Mutating a minibinder against a thioredoxin-dependent peroxiredoxin

The target is a thioredoxin-dependent peroxiredoxin from the Bacteroidota/Chlorobiota group: MNKADDFTLLDQDGKSFTLSENLGKKILLVFYPKDDSLVCTKQLCSYNNNFERFLEKGIQIVGISTDKITSHKSFHSKHNFKFPILSDEEKEVSKKYNALNFLGMSQRKLVLISEDGFIINENSVNPLFYKGTDFILNNLIK

The starting minibinder has 65 residues: QKISREEFEDMVYALIDAAHESAEKYLEENGISEYDEEVDQAFEEATNAAMYILLQLYLESQAQQ

Here is the predicted structure of the unmutated complex.
């Protein structure tokens, strides 16, 4: 298993999120292309509607896109997301996690990180669709 | 005629949204409610081809100086 690269990004409220400081529980990094897109909205709202199922499994959801913090604040508030979304404007974290497509743009990618900071699973997803909560809980957590 | 990087990326996002709606319509019209790897791969390949065409248009616009 590969150790997850550490990083620090700002969430929708301008607060720092550092991966190494949030270990102790499983962390699902949800790389998504763009705030307010049809597929991204469906994906993140679906996870938000199933938030308690993730909590029950000890999984913290963390969204990541290359949008600005101001876009994230609006998107987060509009849908009352119960998890943070992080701004990777410089694409540094997305590149480290191989979450850029052949155009150099954010792709849809799931990365599950163990409680002690190792990548358990990862799944790059067709940009037209997303993997639902059942898929994640049945296929990625083990 | 020069396409900015931002305009190019907006065109890609619009393509993805439009392709998503077309894919959902196709699946509904054909009664496909269950995940199908071959259908998923076909949509991905078609979308990647369209994105590659957009990339070529973008690159050609950069070369016009």
């Amino acid at each position: 298993m590969n150790k997850a690269d550490d990083f620090t990004l700002l969430d929708q409220d301008g607060k720092s999120f550092t991966l190494s400081e949030n270990l102790g529980k499983k962390i699902l990094l949800v790389f998504y292309p763009k705030d307010d897109s049809l597929v991204c909205t469906k994906q993140l709202c679906s996870y938000n509607n199933n938030f308690e199922r993730f909590l029950e499994k000890g999984i913290q959801i963390v969204g990541i896109s290359t949008d600005k913090i101001t876009s994230h604040k609006s998107f987060h508030s509009k849908h009352n997301f119960k998890f943070p979304i992080l701004s990777d404007e410089e694409k540094e974290v997305s590149k480290k996690y191989n979450a850029l497509n052949f155009l150099g743009m954010s792709q849809r990618k799931l990365v599950l990180i163990s409680e002690d900071g190792f990548i358990i699973n990862e799944n790059s997803v067709n940009p037209l669709f997303y993997k639902g909560t059942d898929f994640i809980l049945n296929n990625l957590i083990k | 005629q020069k396409i900015s990087r931002e305009e190019f990326e907006d065109m890609v996002y619009a393509l993805i949204d439009a392709a998503h709606e077309s894919a959902e319509k196709y699946l509904e019209e054909n009664g496909i409610s269950e995940y199908d790897e071959e259908v998923d791969q076909a949509f991905e390949e078609a979308t990647n081809a369209a994105m590659y065409i957009l990339l070529q248009l973008y690159l050609e616009s950069q070369a016009q100086q």

The binder lays two helices across the site. Helix 1 runs from target Leu103 and Met105, past Pro33 and Lys34, to Leu38, Val39 and Lys42, and also meets target Pro127, Leu128 and Phe129. Helix 2 covers target Asn126, Leu128, Phe129, Phe102 and Leu103. All structures and binding effects here are computed, and none is measured. Each variant mutates the template, meaning the best binder so far.

We begin with His20 to Asp and Thr47 to Tyr. His20, in helix 1, rests against target Leu38 and Val39 and hydrogen-bonds to Lys42 and the Leu128 backbone, while Thr47, in helix 2, touches target Leu128. In this variant, the predicted interaction is greatly weakened. Asp20 forms a salt bridge with target Lys42 but gives up Leu38 and the backbone bond, and Tyr47 adds target Pro127. The new contacts may be poor compensation for what histidine supplied.

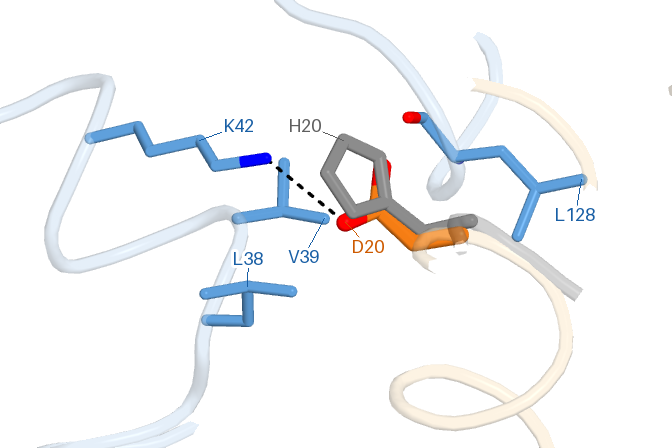
His20 to Asp, with the old side chain gray, the new one orange, and target Leu38, Val39, Lys42 and Leu128 blue. Dashes in these pictures mark polar contacts in a single prediction; some don't hold up in repeat predictions, and the text doesn't count them.

Glu9 to Gln and Leu27 to Asp change helix 1 residues that touch target Met105 and Phe129, respectively. The pair strongly disfavors binding in the model. Gln9 keeps its contact, but Asp27 leaves the ring, and binder Arg5 and Asp40 lose their hydrogen bonds to the target. A carboxylate is probably a poor replacement for leucine beside phenylalanine.

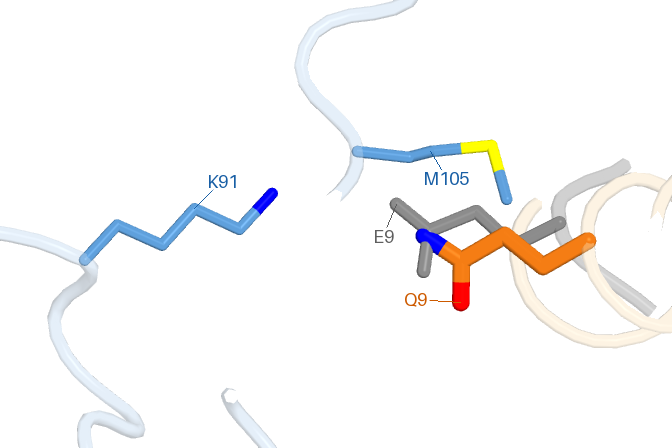
Glu9 to Gln, with target Lys91 and Met105.

Next come Tyr35 to Asp and Asp40 to Ser. Tyr35, in the connecting loop, grazes target Lys131, and Asp40, in helix 2, hydrogen-bonds to target Asn126 through both backbone and side chain. Predicted affinity is about the same, and the template stays. Asp35 makes no lasting contact, but Ser40 keeps both bonds, which suggests that another small polar residue can do this job.

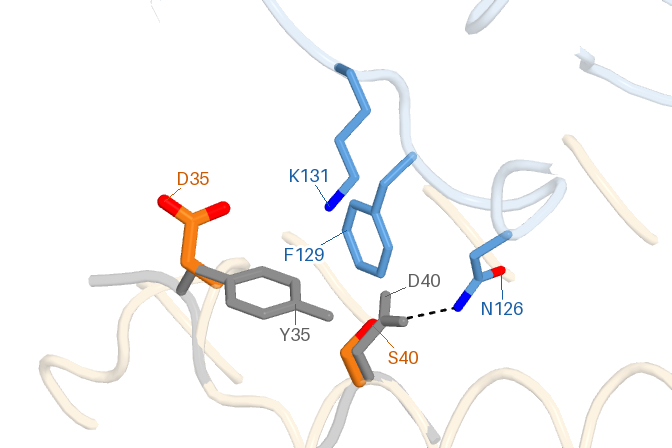
Asp40 to Ser and Tyr35 to Asp, with target Asn126, Phe129 and Lys131.

In helix 2, Glu44 to Trp and Thr47 to Ala replace residues lying against target Asn126 and Leu128, respectively. The calculation predicts stronger binding, and this becomes the template. Trp44 spreads across target Ser124, Val125, Asn126 and Pro127, Ala47 still touches target Leu128, and binder Tyr52 gains target Phe102. The broad indole plausibly buries more surface, though its share cannot be separated from the alanine's.

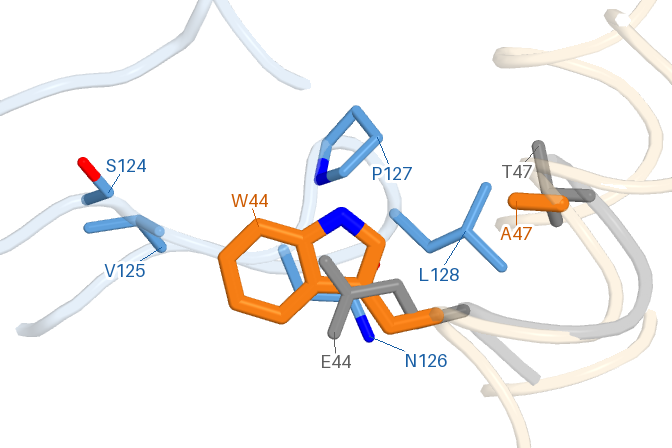
Glu44 to Trp and Thr47 to Ala, with target Ser124 through Leu128.

Glu9 to Trp, Glu34 to Ile and Trp44 to His are tried together. Glu9 touches target Met105, Glu34 in the loop has no stable partner, and Trp44 covers target Ser124 through Pro127. Modelled binding moves sharply downward from the template. Trp9 adds target Leu103 and Ile34 finds target Phe129, while His44 bonds to the target backbone but loses Pro127. Binder Phe8 and Val12 also come off target Leu103, so the gains may cost more useful packing.

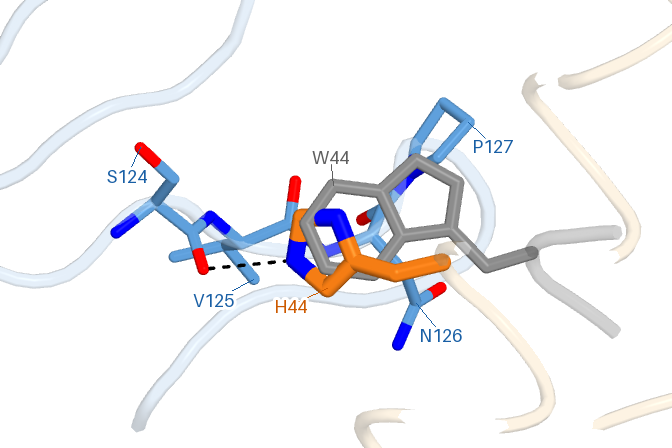
Trp44 to His, with target Ser124 through Pro127.

Asp40 to Tyr and Asn48 to Tyr alter the hydrogen-bonding partner of target Asn126 and a helix 2 neighbor of target Phe102. Here the computed interaction is much weaker. Tyr48 keeps its contact, but Tyr40 abandons both hydrogen bonds and lies on target Leu128 and Phe129, which binder Phe43 vacates. The new ring seems to compete for surface that was already covered.

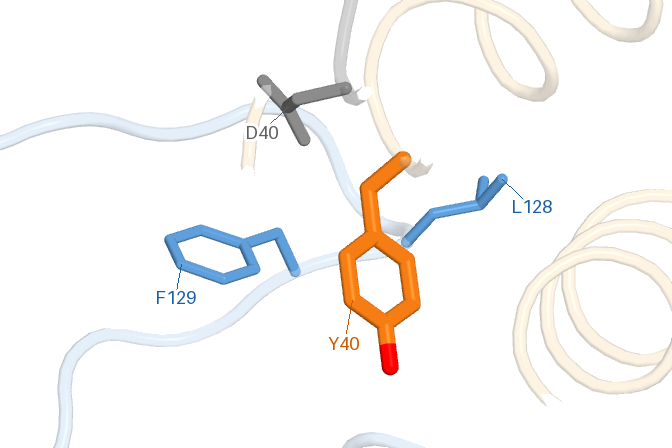
Asp40 to Tyr, with the old binder laid onto the new pose, beside target Leu128 and Phe129.

The next variant combines Glu24 to Met, Glu34 to Asn and Tyr35 to Glu. Glu24, in helix 1, forms a salt bridge with target Lys42, Glu34 has no regular contact, and Tyr35 now brushes target Tyr130. Together the mutations favor predicted binding, and all three enter the template. Met24 and Asn34 both settle against target Phe129, while Glu35 holds no contact. Enclosing that ring may be worth more than a salt bridge, which must compete with water.

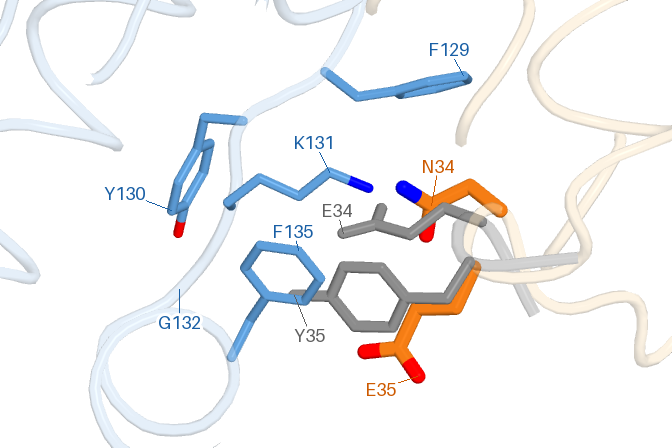
Tyr35 to Glu and Glu34 to Asn, with target Phe129, Tyr130 and Lys131.

Tyr13 to Ile and Ala19 to Gly fall in helix 1, where Tyr13 meets target Pro33, Lys34 and Met105, and Ala19 meets target Leu128. Predicted affinity improves over the template, and both are carried forward. Ile13 keeps target Lys34 and Met105, Gly19 only skims target Leu128, and binder Leu55 gains target Phe102. Smaller residues might let the helices seat better, but the contacts do not really explain the gain.

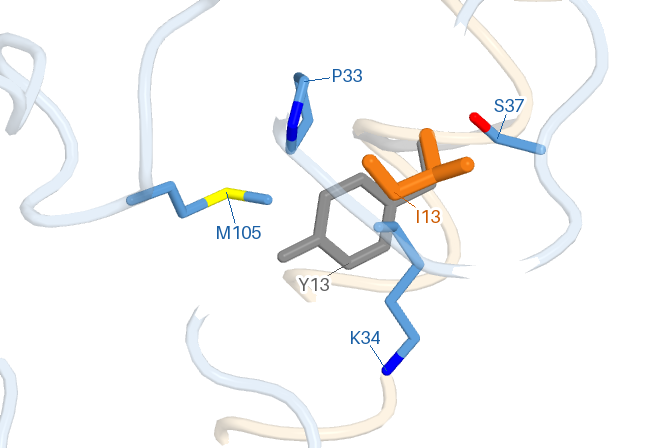
Tyr13 to Ile, with target Pro33, Lys34, Ser37 and Met105.

Asp40 to Tyr returns with Asn48 to Met, again changing partners of target Asn126 and Phe102. Binding is predicted to weaken greatly. Tyr40 exchanges its hydrogen bonds for contact with target Phe129, which binder Leu27 and Asn34 lose, and Met48 finds no stable partner. Both Tyr40 variants thus hint that the bonds to target Asn126 matter, although both also alter binder position 48.

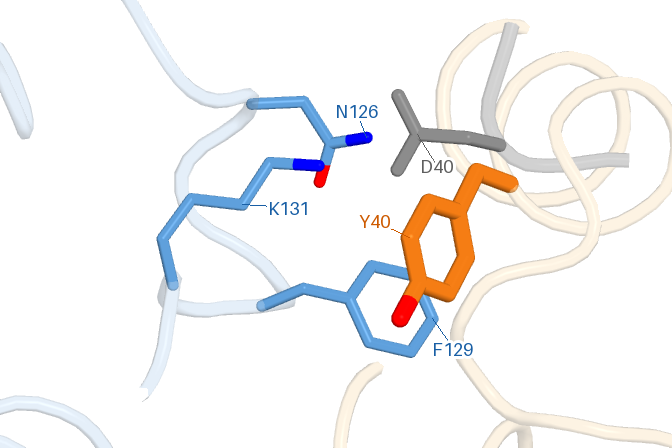
Asp40 to Tyr, with target Asn126, Phe129 and Lys131.

Now take Asp17 to Tyr with Trp44 to Tyr. Asp17, in helix 1, touches target Ser37 and Leu38 and hydrogen-bonds to the Leu38 backbone, and Trp44 spans target Ser124 through Pro127. In the model, binding falls far below the template. Tyr17 retains only packing against target Leu38, and Tyr44 no longer reaches target Ser124 or Val125. Either the missing bond or the smaller ring could be responsible.

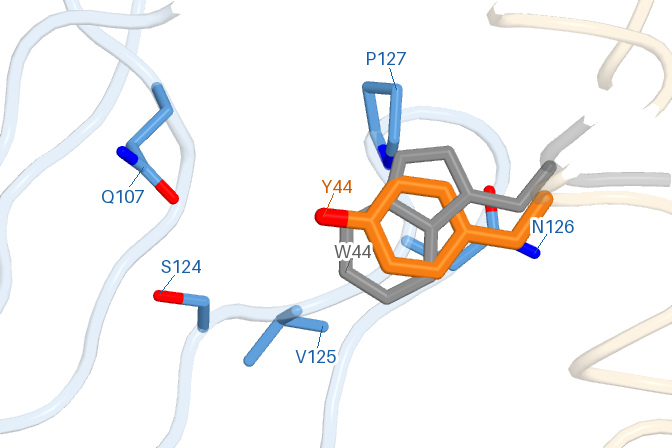
Trp44 to Tyr, with target Gln107 and Ser124 through Pro127.

Asp40 to Gln lengthens the residue bonded to target Asn126, and Tyr52 to Asp replaces a helix 2 residue that now just grazes target Phe102. In this variant, the predicted interaction is weakened. Asp52 remains marginal. Gln40 keeps only the backbone bond and moves onto target Phe129, which binder Met24, Leu27 and Asn34 all leave. Glutamine is probably too long for the original bonding geometry.

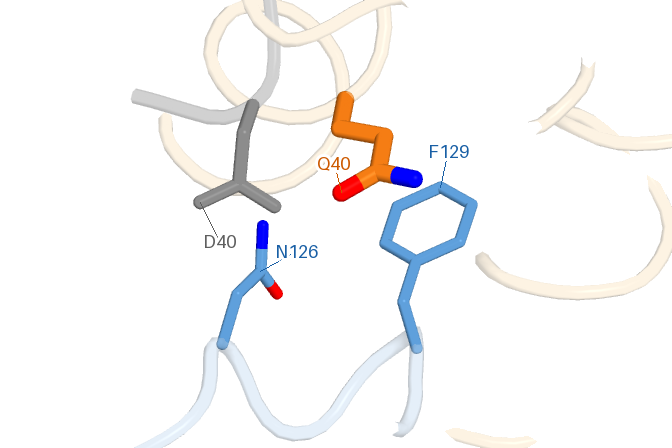
Asp40 to Gln, with target Asn126 and Phe129.

Glu9 to Asn is paired with Phe43 to Asn. In the current template Glu9 touches target Met105 and also forms a salt bridge with target Lys91, while Phe43, in helix 2, lies against target Leu128 and Phe129. These mutations disfavor modelled binding. Asn9 loses the salt bridge and Asn43 loses target Leu128, so the cost could lie in charge, hydrophobic packing or both.

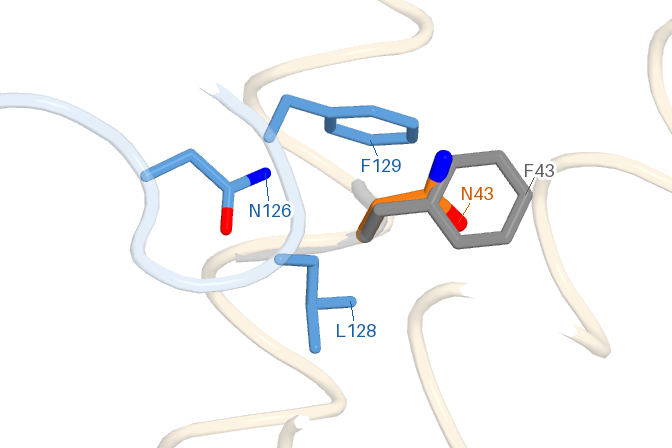
Phe43 to Asn, with target Asn126, Leu128 and Phe129.

Along helix 1 come Glu9 to Gln, Glu21 to Ala and Ala23 to Val. Glu9 contacts target Lys91 and Met105, Glu21 touches target Leu38, and Ala23 touches target Phe129. Expected affinity is lower than the template's. Val23 keeps its contact, Ala21 scarcely reaches target Leu38, and neutral Gln9 cannot form the salt bridge. Those losses are plausible causes, since no new contact offsets them.

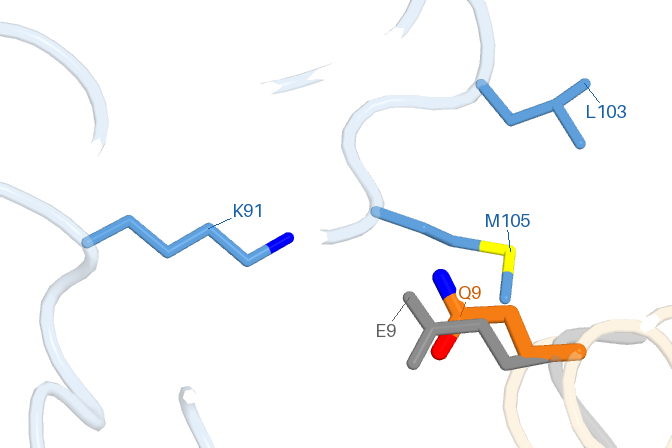
Glu9 to Gln, with target Lys91, Leu103 and Met105.

Glu21 to Leu and Tyr52 to Ser change a contact with target Leu38 and a glancing one with target Phe102. The calculation leaves binding essentially unchanged, and the template is kept. Leu21 and Ser52 touch the target much as their predecessors did, suggesting that neither the charge nor the ring is essential.

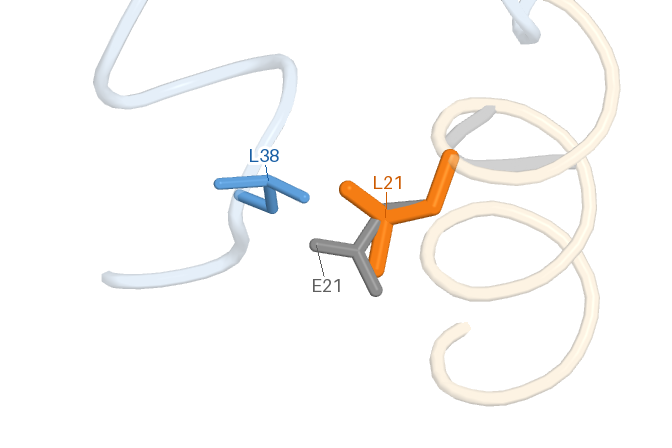
Glu21 to Leu, with target Leu38.

Ile13 to Leu and Phe43 to Arg follow. Ile13 sits against target Lys34 and Met105, and Phe43 against target Leu128 and Phe129. Relative to the template, computed binding drops steeply. Leu13 keeps both partners, but Arg43 loses target Leu128, binder Asp40 loses its side-chain hydrogen bond, and binder Glu9 its salt bridge. As with asparagine, a polar residue at binder position 43 seems ill suited to this hydrophobic patch.

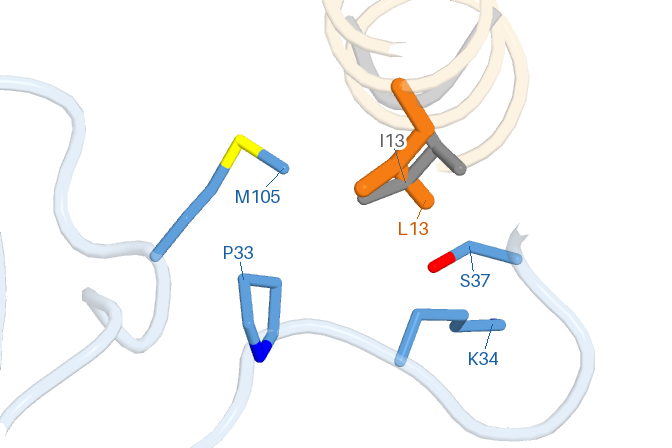
Ile13 to Leu, with target Pro33, Lys34, Ser37 and Met105.

Met24 to Tyr and Asp40 to Gln replace partners of target Phe129 and Asn126, respectively. The modelled interaction is weaker in this variant. Tyr24 stays on target Phe129, and Gln40 again drops the side-chain bond and turns to that ring, which binder Asn34 loses. The repeated pattern casts suspicion on glutamine without isolating it.

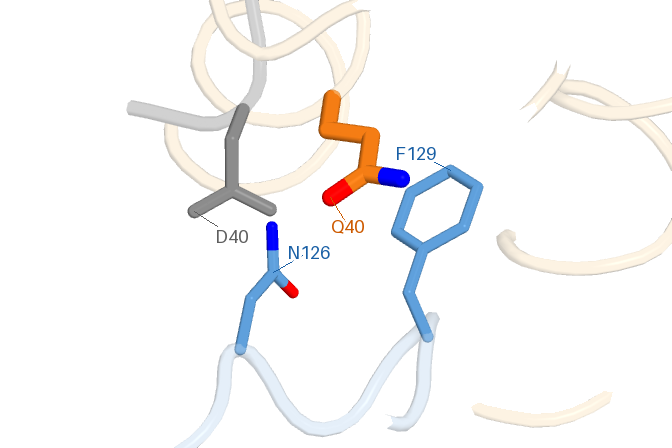
Asp40 to Gln, with target Asn126 and Phe129.

Another variant carries His20 to Tyr, Asn34 to Phe and Trp44 to Tyr. His20 bonds to target Lys42 and the Leu128 backbone, Asn34 touches target Phe129, and Trp44 covers target Ser124 through Pro127. The combination strongly disfavors predicted binding. Phe34 keeps its contact, Tyr20 lies against target Leu38, Val39, Lys42 and Phe129 without either hydrogen bond, and Tyr44 again misses target Ser124 and Val125. The extra packing apparently cannot cover these losses.

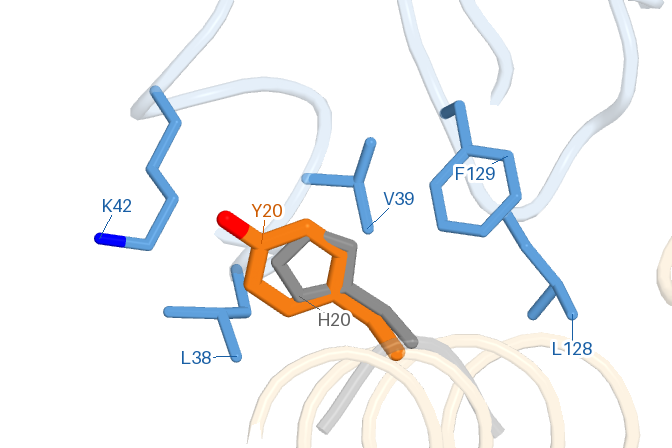
His20 to Tyr, with target Leu38, Val39, Lys42, Leu128 and Phe129.

Ile13 to Val comes with His20 to Met and Ala23 to Glu. Ile13 touches target Lys34 and Met105, His20 bridges target Lys42 and Leu128, and Ala23 faces target Phe129. Predicted affinity is greatly diminished. Val13 loses target Met105, Met20 meets target Leu38, Val39 and Lys42 but makes no hydrogen bond, and Glu23 puts a charge against target Phe129 as binder Met24 leaves it. Any of these could contribute.

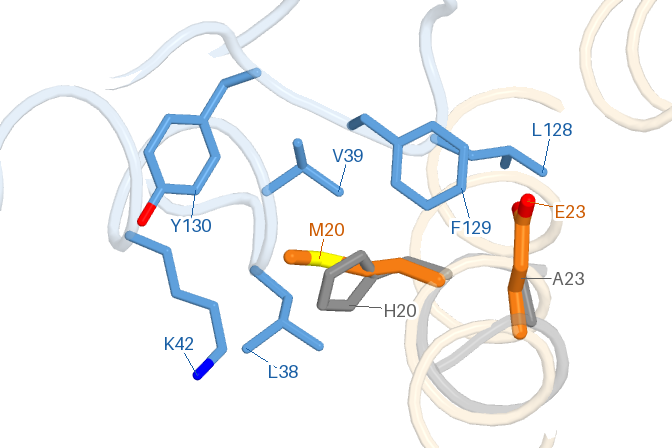
His20 to Met and Ala23 to Glu, with target Leu38, Val39, Lys42, Leu128 and Phe129.

The best design overall carries Tyr13 to Ile, Ala19 to Gly, Glu24 to Met, Glu34 to Asn, Tyr35 to Glu, Glu44 to Trp and Thr47 to Ala. Its interface is modelled with confidence, and it is predicted to bind far better than the start.

Its sequence is: QKISREEFEDMVIALIDAGHESAMKYLEENGISNEDEEVDQAFWEAANAAMYILLQLYLESQAQQ

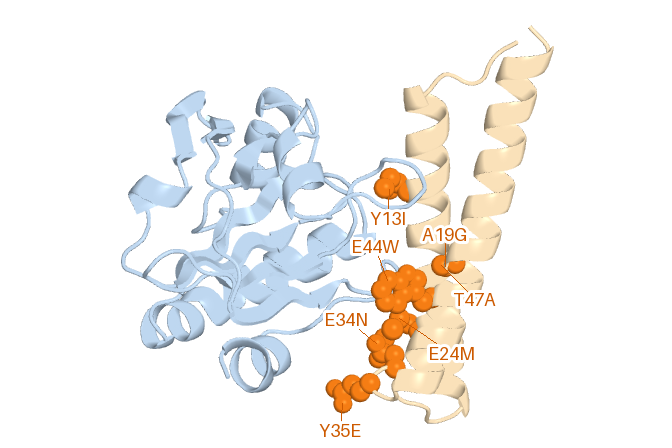
The final complex, with the target pale blue, the binder pale orange and side chains that differ from the start as orange spheres.

Because mutations always come in groups, the preferences at single positions are inferences. The predictions favor a largely nonpolar enclosure for target Leu128 and Phe129, built from binder Ala23, Met24, Leu27, Phe43 and a small residue at 47, with Asn34 joining from the loop. They also favor a broad ring at binder position 44, where tryptophan covers target Ser124 through Pro127 more fully than histidine or tyrosine. Binder Phe8, Val12, Ile13, Met51 and Leu55 supply hydrophobic packing around target Phe102, Leu103 and Met105, though of these only position 13 is varied.

Among the binder's polar contacts, the predictions favor histidine at 20 to bridge target Lys42 and the Leu128 backbone, aspartate at 17 for the target Leu38 backbone, glutamate at 9 near target Lys91, and a short aspartate or serine at 40 for target Asn126. Binder positions 35 and 52 look permissive, and 21 accepts leucine. The changes to avoid, on this computed evidence, are charges at 23 or 27, polar residues at 43, long or bulky residues at 40, and trading the hydrogen bonds at 17, 20 or 40 for more bulk.